Interviewer: A phenylalanine sits in a loop near the start of our target, a bacterial addiction module antidote protein, with helices and charged residues nearby.

The target sequence is: MDESRFRVFDAAEFLDSEEAIAAYVSDAMQDADPDRLLTALATVARARGMSRLAEATGLGRESLYKALRPGAKPRFDTILRIMKGLDIRLQATVMP

The starting antibody Fv is: VH: QVQLKESGPGLVAPSQSLSITCTVSGFSLRDSIVHWVRQPPGKGLEWLGIILVFSLKHYDSALMSRLSISKDNSKSQVFLKMNSLQSTDTAMYYCASPANYKNLHMDYWGQGTLVTVSA VL: DVLMTQTPLSLPVSLGDQASISCRSSQILENSNGNTFLEWYLQKPGQSPKLLIYKASNRASGVPDRFSGSGSGTDFTLKISGVEAEDLGVYYCFQSVRKVMTFGGGTQLEIK

The predicted pose of the binder on its target:
Amino acid sequence: MDESRFRVFDAAEFLDSEEAIAAYVSDAMQDADPDRLLTALATVARARGMSRLAEATGLGRESLYKALRPGAKPRFDTILRIMKGLDIRLQATVMP
Amino acid sequence: QVQLKESGPGLVAPSQSLSITCTVSGFSLRDSIVHWVRQPPGKGLEWLGIILVFSLKHYDSALMSRLSISKDNSKSQVFLKMNSLQSTDTAMYYCASPANYKNLHMDYWGQGTLVTVSA
Amino acid sequence: DVLMTQTPLSLPVSLGDQASISCRSSQILENSNGNTFLEWYLQKPGQSPKLLIYKASNRASGVPDRFSGSGSGTDFTLKISGVEAEDLGVYYCFQSVRKVMTFGGGTQLEIK
């Protein structure tokens, strides 16, 4: 059976508060796997709007998609710009 | 081969808390979706809530003040906690997951675990 | 929340008959992309539920083609052509369009 007719489930539809978004990104950062963070940021970007993020960061929409896809290796300053454009502030905690 | 198995306390006193563990195998819980569903004896299915990728959660509106869903990826376990139990919480409790975690439909179900809240 | 109303509550049939089960929702079950996230589940006596139909009309893997789903908007139907003894059980509709997901009340299929 060809499942191409399925709507691809998108967690962005479930990110309905600033608290949910913050917890979502924080959970994605628990591992030392940068693709999980890229996936989480891409999902938040879709929830808030890619055109809005492009405007806030000064990056083109295509550049944002490229930066956030799995396997991408964006510069860290690009990630900080994206997070600022999403109204996300990083905070460090000491590991046990 | 995907499997889900619920483990719960069996009998619980009213006003106490319920904790049920869903142990999964055959897929990565880290990147997966798990629903909780219950069925009071002789009654229909009731959806309780869902835990999504990166621990995003949603609950039944009537029960959300008493429910908490969490997971431990390293143990392949999903947890359901419910506080302030009443006799109406007596039910078979199931966990269920999709075959493709881009979907929400429940392809795989555990066998269920009966929880009885004794008066 | 979305209310899912199934009719009938009990459906007695003879083997070989066609069975028809209705599910009505209090809200339209299409998302912004036009997909309808309405599902049908069968729970046989003493067993866990099993997915039959997803997206209103698609049969899940291993489900015989005598099961067919149809409908859109708020009105949905599950049909079983040529009912067999193994089809006995309770049928539930389910919506996963909204964040709070809901089952219908169930329809018990009984063999006469």
């Amino acid at each position: 059976m060809d499942e191409s007719r399925f709507r691809v489930f998108d967690a962005a539809e479930f990110l309905d508060s600033e608290e949910a978004i913050a917890a979502y990104v924080s959970d994605a950062m628990q591992d030392a796997d940068p693709d999980r963070l890229l996936t989480a940021l891409a999902t938040v970007a879709r929830a808030r709007g890619m055109s809005r993020l492009a405007e806030a960061t000064g990056l083109g929409r295509e550049s944002l998609y490229k930066a956030l896809r799995p396997g991408a290796k964006p510069r860290f300053d690009t990630i900080l710009r994206i997070m600022k454009g999403l109204d996300i502030r990083l905070q460090a905690t000491v590991m046990p | 081969q995907v499997q889900l198995k619920e483990s719960g306390p069996g009998l619980v006193a009213p006003s106490q808390s319920l904790s049920i563990t869903c142990t999964v195998s055959g897929f990565s819980l880290r990147d997966s979706i798990v629903h909780w569903v219950r069925q009071p004896p002789g009654k229909g299915l009731e959806w309780l809530g869902i835990i999504l990728v990166f621990s995003l959660k949603h609950y039944d509106s009537a029960l959300m003040s008493r429910l908490s869903i969490s997971k431990d990826n390293s143990k392949s376990q999903v947890f359901l906690k419910m506080n302030s139990l009443q006799s109406t919480d007596t039910a078979m409790y199931y966990c269920a997951s999709p075959a493709n975690y881009k979907n929400l439909h429940m392809d795989y179900w555990g066998q269920g675990t009966l929880v009885t809240v004794s008066a | 929340d979305v209310l899912m109303t199934q009719t009938p509550l009990s459906l007695p049939v003879s083997l070989g008959d066609q069975a028809s089960i209705s599910c009505r929702s209090s809200q339209i079950l299409e998302n912004s992309n036009g997909n309808t996230f309405l599902e049908w589940y069968l729970q046989k006596p003493g067993q866990s539920p099993k997915l039959l139909i997803y997206k209103a009309s698609n049969r899940a893997s291993g489900v015989p083609d005598r099961f067919s789903g149809s409908g859109s908007g708020t009105d949905f139907t599950l049909k079983i052509s040529g009912v067999e003894a193994e089809d006995l059980g309770v049928y539930y509709c389910f919506q996963s369009v909204r964040k709070v997901m809901t089952f219908g009340g169930g329809t018990q299929l009984e063999i006469k």

How do they meet?

Designer: Structures and binding effects here are all computed, never measured. Binder residues carry HC or LC, for heavy or light chain, numbered sequentially along each; the rest are the target's. That phenylalanine, Phe9, lies against HC Leu52 and HC Leu104, while Phe14 touches both chains.

Interviewer: Each trial is compared with the template, our best design so far. True or false: HC p.Phe54Leu weakens binding.

Designer: True, predicted binding weakens. This CDR-H2 phenylalanine covers Tyr24, Asp27, Ala28, Arg36 and Ala40. Leucine may cover too little, but its placement is uncertain.

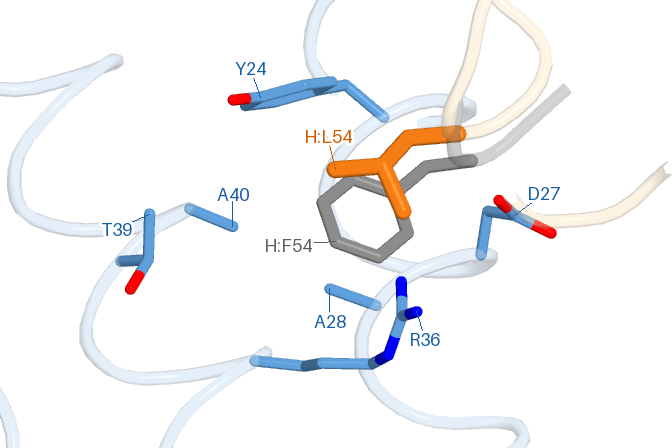
HC p.Phe54Leu (old side chain gray, new orange) near target Tyr24, Asp27 and Arg36 (blue). Only one of the repeated predictions is pictured each time, with dashes for its possible hydrogen bonds; the description keeps to bonds found in a majority of the models.

Interviewer: With HC p.Ser55Asp/LC p.Asn35Leu, would binding suffer?

Designer: Yes, it is predicted to. HC Ser55 grazes Asp27, and LC Asn35 grazes Arg7. Aspartate might repel Asp27, but the structure is unreliable and neither edit is isolated.

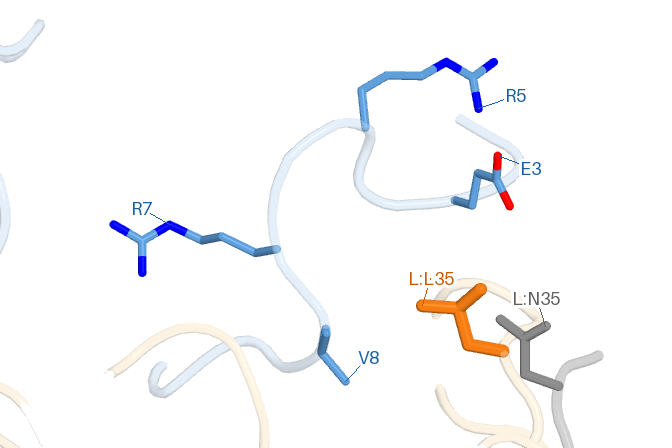
LC p.Asn35Leu near Arg7 and Val8.

Interviewer: Summarise the consequence of HC p.Asp31Asn/p.Ile33Phe.

Designer: Reduced predicted binding. Asparagine removes the charge pairing HC Asp31 with Arg36, while phenylalanine adds bulk where HC Ile33 makes no consistent contact. Either could matter; the geometry is unresolved.

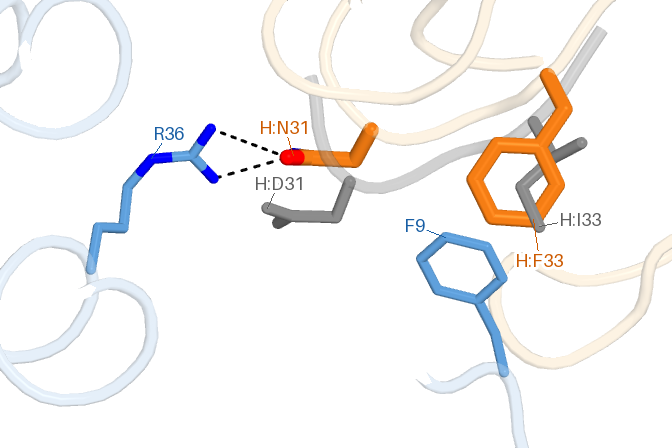
HC p.Asp31Asn/p.Ile33Phe near Phe9 and Arg36.

Interviewer: Tell me plainly whether HC p.Val53Glu helps or harms.

Designer: It helps predicted binding greatly and enters the template. Valine only brushes Tyr24; glutamate rests against it and forms a salt bridge with Arg7. The backbones of HC Tyr101 and HC Lys102 also gain hydrogen bonds to Arg7 and Val8 respectively, suggesting that the charge pair steadies the target's loop against CDR-H3.

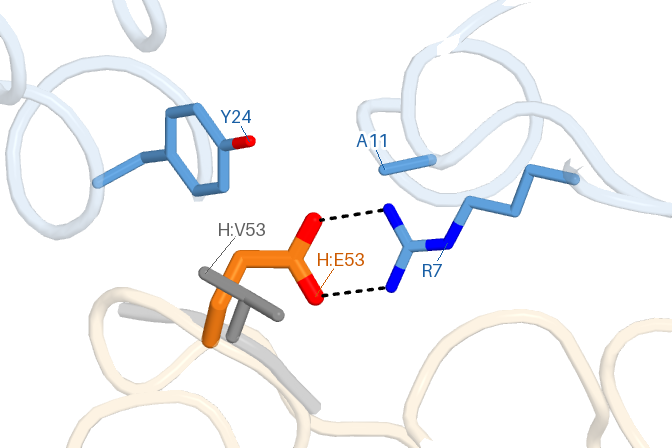
HC p.Val53Glu near Arg7 and Tyr24.

Interviewer: What is the net effect of HC p.Phe54Tyr/p.Leu56Ile?

Designer: A large predicted loss. Tyrosine adds a hydroxyl to a closely surrounded ring, and isoleucine moves the branch of a side chain touching Phe14, Leu15 and Tyr24. Without a dependable structure, the cause stays open.

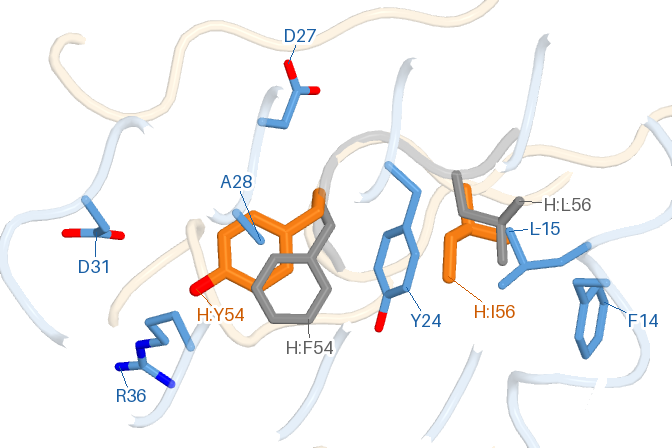
HC p.Phe54Tyr/p.Leu56Ile near Phe14, Tyr24 and Arg36.

Interviewer: True or false: HC p.Leu56Tyr weakens binding.

Designer: True, sharply so in the prediction. Tyrosine keeps Leu15 and Tyr24 and reaches Ala20, but trades packing against Phe14 for a hydrogen bond to its backbone. HC His58 loses its own bond there, and HC Glu53 and HC Tyr101 lose theirs to Arg7. The larger ring probably displaces the target.

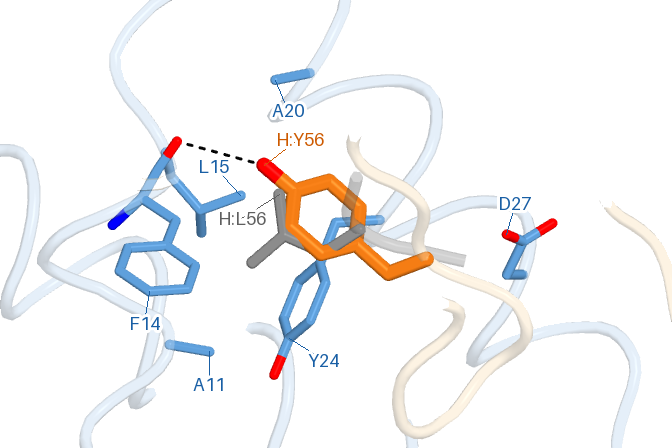
HC p.Leu56Tyr near Phe14, Leu15, Ala20 and Tyr24.

Interviewer: Would binding suffer with HC p.Phe54Leu/LC p.Lys99Thr?

Designer: No, predicted binding improves, and both edits carry forward. Leucine retains Tyr24, Asp27 and Ala28. Threonine gives up lysine's salt bridge with Asp16 and lies against Glu13 and Phe14. HC His58 switches its hydrogen bond from Phe14 to Asp16, and LC Met101 leaves Phe14. Since this leucine alone hurts the starting design, the threonine or the acquired HC Glu53 may make the difference.

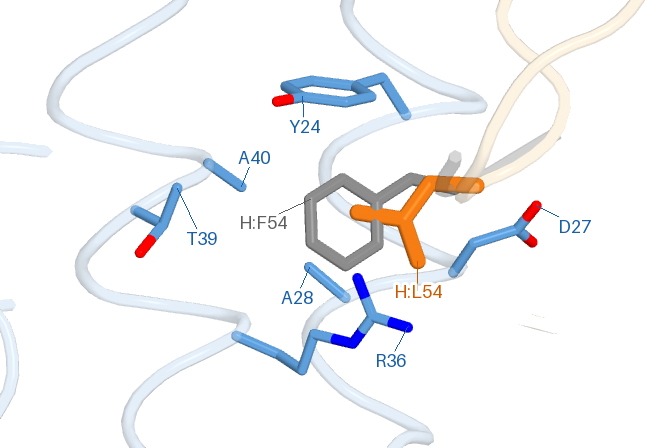
HC p.Phe54Leu near Tyr24, Asp27 and Ala28.

Interviewer: Summarise what HC p.Leu56Ile/p.Leu104Ile does.

Designer: Greatly reduced predicted binding, with no trustworthy pose. HC Leu56 fits against Phe14, Leu15 and Tyr24, and HC Leu104 against Phe9. Isoleucine is similarly hydrophobic, so shape probably matters at one or both positions.

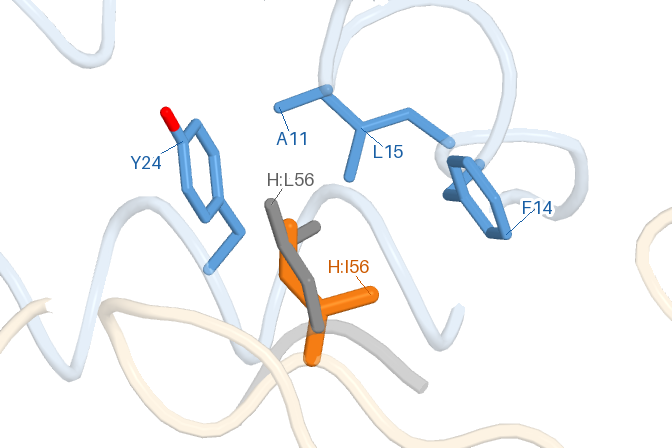
HC p.Leu56Ile near Phe14, Leu15 and Tyr24.

Interviewer: Does LC p.Asn33Tyr help or harm?

Designer: Neither, really, by prediction, so the template stays. Asparagine skims Arg7 and Val8; tyrosine leans on Val8 and Phe9, without evident benefit.

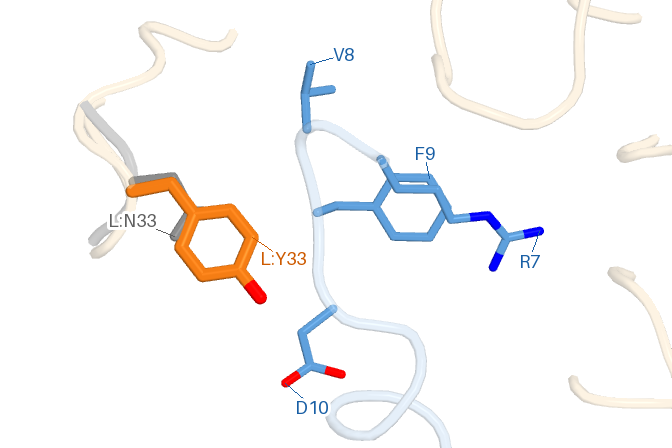
LC p.Asn33Tyr near Val8 and Phe9.

Interviewer: What is the net effect of LC p.Arg98Gly?

Designer: Essentially none is predicted. Arginine has no stable target contact to lose, and glycine scarcely reaches Glu13.

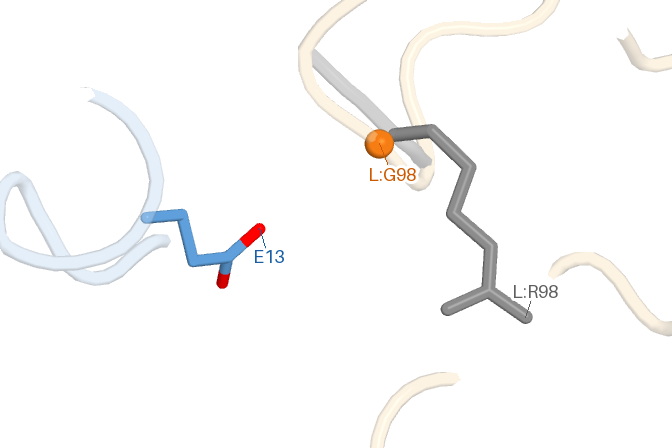
LC p.Arg98Gly near Glu13.

Interviewer: True or false: LC p.Phe37Leu weakens binding.

Designer: False, predicted binding strengthens, and this becomes the template. Phenylalanine contacts Val8 and Phe9; leucine keeps only Val8. HC Lys102 loses its packing against Arg7, but LC Ser32 gains a hydrogen bond to Glu13, and LC Asn33 bonds to Arg7's backbone and meets Val8. The smaller side chain may let CDR-L1 settle closer.

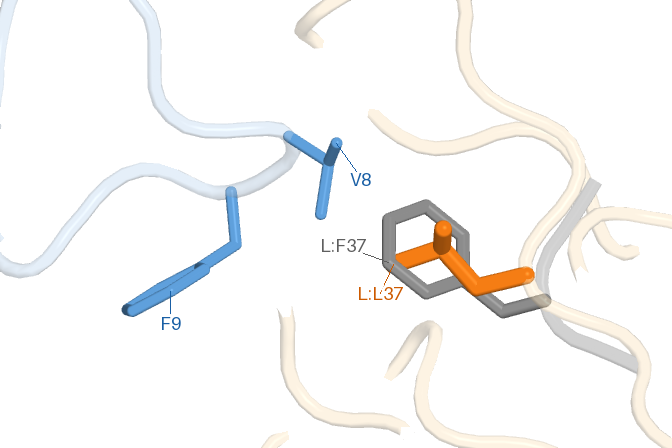
LC p.Phe37Leu near Val8 and Phe9.

Interviewer: If LC p.Arg98Gly were made on this template, would binding suffer?

Designer: No, it is expected to hold steady. Arginine again lacks a lasting contact, and glycine merely brushes Glu13 and Phe14. The template keeps arginine.

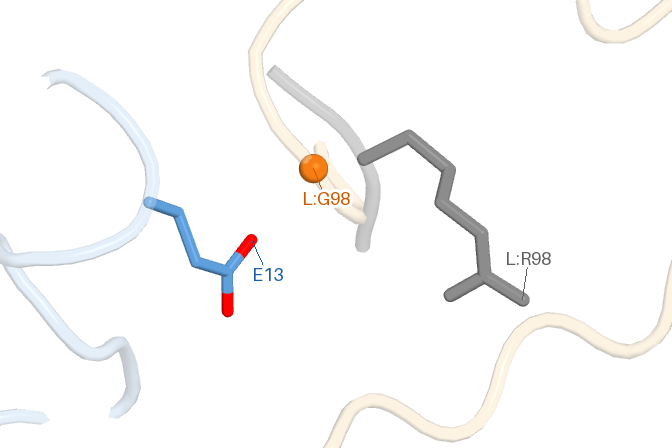
LC p.Arg98Gly beside Glu13.

Interviewer: Summarise the consequence of HC p.Leu52Val.

Designer: Much weaker predicted binding. Valine still touches Phe9 and Phe14, and HC Tyr101 gains a hydrogen bond to Glu3, but HC Leu54 loses the contacts with Ala28 and Arg36 that it has in this template. A shorter side chain may shift how CDR-H2 sits.

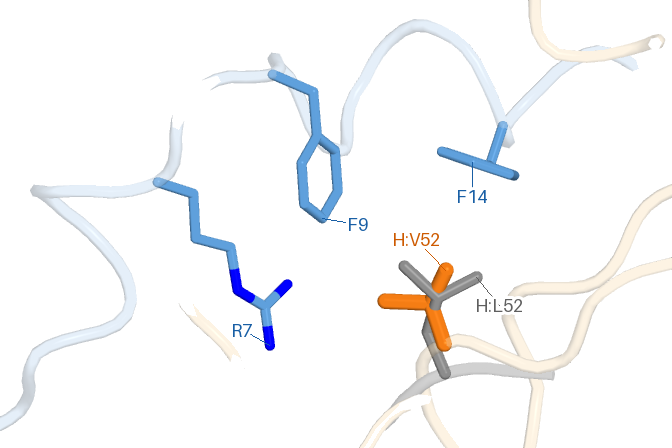
HC p.Leu52Val near Phe9 and Phe14.

Interviewer: Tell me plainly whether HC p.Asn103Asp/LC p.Asn33Tyr helps or harms.

Designer: Neither, as modelled, so neither edit is kept. HC position 103 only grazes Val8 and Phe9 either way. Tyrosine exchanges asparagine's hydrogen bonds to the Arg7 and Phe9 backbones for one to Asp10. New packing, of HC Lys102 on Arg7 and LC Lys55 on Val8, may offset LC Ser32 losing its bond to Glu13.

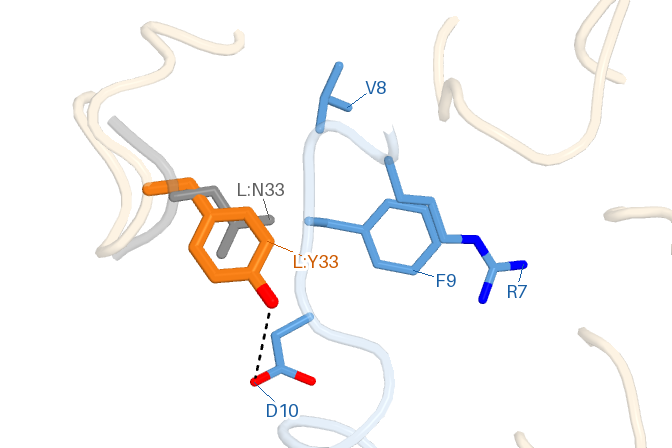
LC p.Asn33Tyr near Arg7, Phe9 and Asp10.

Interviewer: What is the net effect of HC p.Lys102Arg?

Designer: No real predicted change, so lysine stays. Arginine adds packing against Phe6 and Arg7, but both residues make the same backbone bond to Val8, which may matter more.

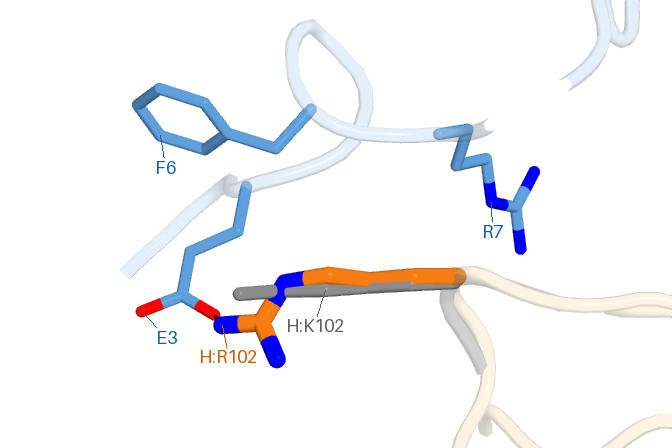
HC p.Lys102Arg near Phe6 and Arg7.

Interviewer: True or false: LC p.Asn33Tyr alone weakens this template's binding.

Designer: False; computed binding barely shifts, and asparagine stays. Bonds to the target's backbone again give way to one with Asp10, while HC Lys102 regains Arg7, apparently an even exchange.

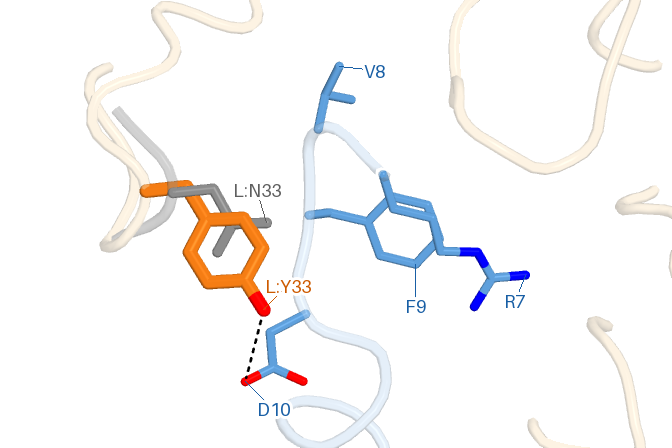
LC p.Asn33Tyr beside Val8, Phe9 and Asp10.

Interviewer: Would binding suffer with HC p.Tyr101Pro?

Designer: No, predicted binding holds, and the template is unchanged. Proline loses tyrosine's contact with Glu3 but preserves the backbone bond to Arg7, suggesting that the aromatic ring is dispensable.

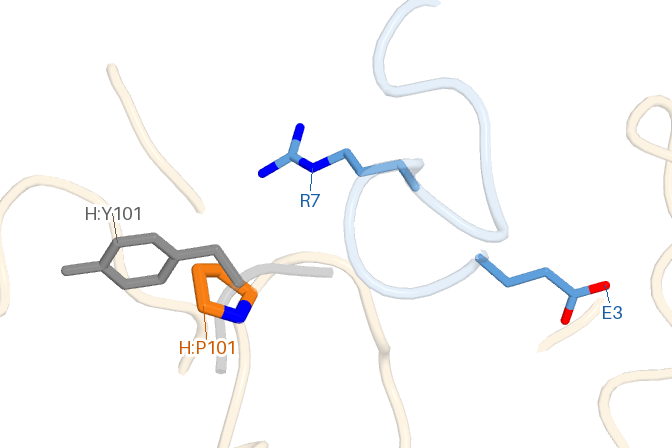
HC p.Tyr101Pro near Glu3 and Arg7.

Interviewer: Summarise what LC p.Asn33Tyr/p.Arg98Gly does.

Designer: Essentially unaltered predicted binding, so the pair is not kept. Tyrosine rests on Phe9 and Asp10 without asparagine's hydrogen bonds, and glycine skims Glu13. LC Ser32 loses its bond to Glu13 while HC Lys102 gains Arg7.

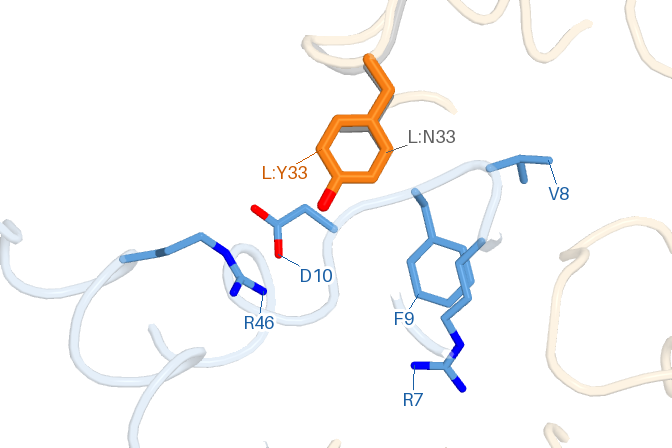
LC p.Asn33Tyr near Phe9, Asp10 and Arg46.

Interviewer: Which design is best overall?

Designer: The one carrying HC p.Val53Glu/p.Phe54Leu and LC p.Phe37Leu/p.Lys99Thr. It is predicted to bind far better than the start, with a confidently modelled interface.

Its sequence is: VH: QVQLKESGPGLVAPSQSLSITCTVSGFSLRDSIVHWVRQPPGKGLEWLGIILELSLKHYDSALMSRLSISKDNSKSQVFLKMNSLQSTDTAMYYCASPANYKNLHMDYWGQGTLVTVSA VL: DVLMTQTPLSLPVSLGDQASISCRSSQILENSNGNTLLEWYLQKPGQSPKLLIYKASNRASGVPDRFSGSGSGTDFTLKISGVEAEDLGVYYCFQSVRTVMTFGGGTQLEIK

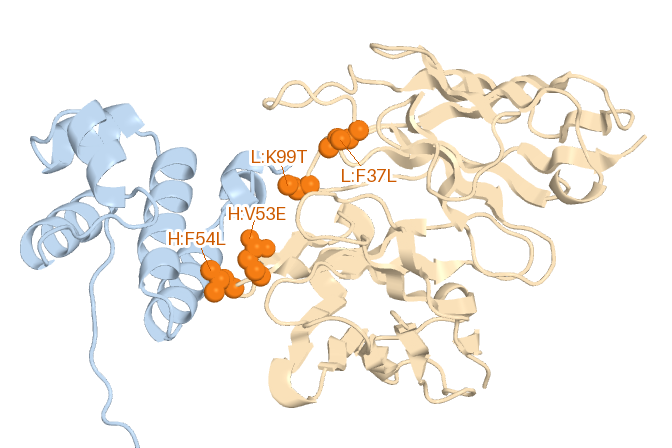
The whole final complex, target pale blue and binder pale orange, with side chains changed from the start as orange spheres.

Interviewer: What does this target want from a binder?

Designer: The predictions favor a closely fitted hydrophobic core: leucines at HC 52, 56 and 104 against Phe9, Phe14, Leu15 and Tyr24. Around it, they favor complementary charges, above all HC Glu53 facing Arg7, with HC Asp31 facing Arg36 and HC Arg30 facing the target's Asp31.

The loop from Arg7 to Phe9 is held largely by hydrogen bonds involving backbone, from CDR-H3 and CDR-L1, and leucine suits LC 37 better than phenylalanine. HC Leu54 and LC Thr99 are supported only as a pair.

The predictions argue against valine at HC 52, tyrosine at HC 56, and both combinations containing HC Ile56, as well as the pairs that neutralise HC Asp31 or put aspartate at HC 55. The edits tried at LC 33, LC 98 and HC 101 to 103 change little, even when they add contact.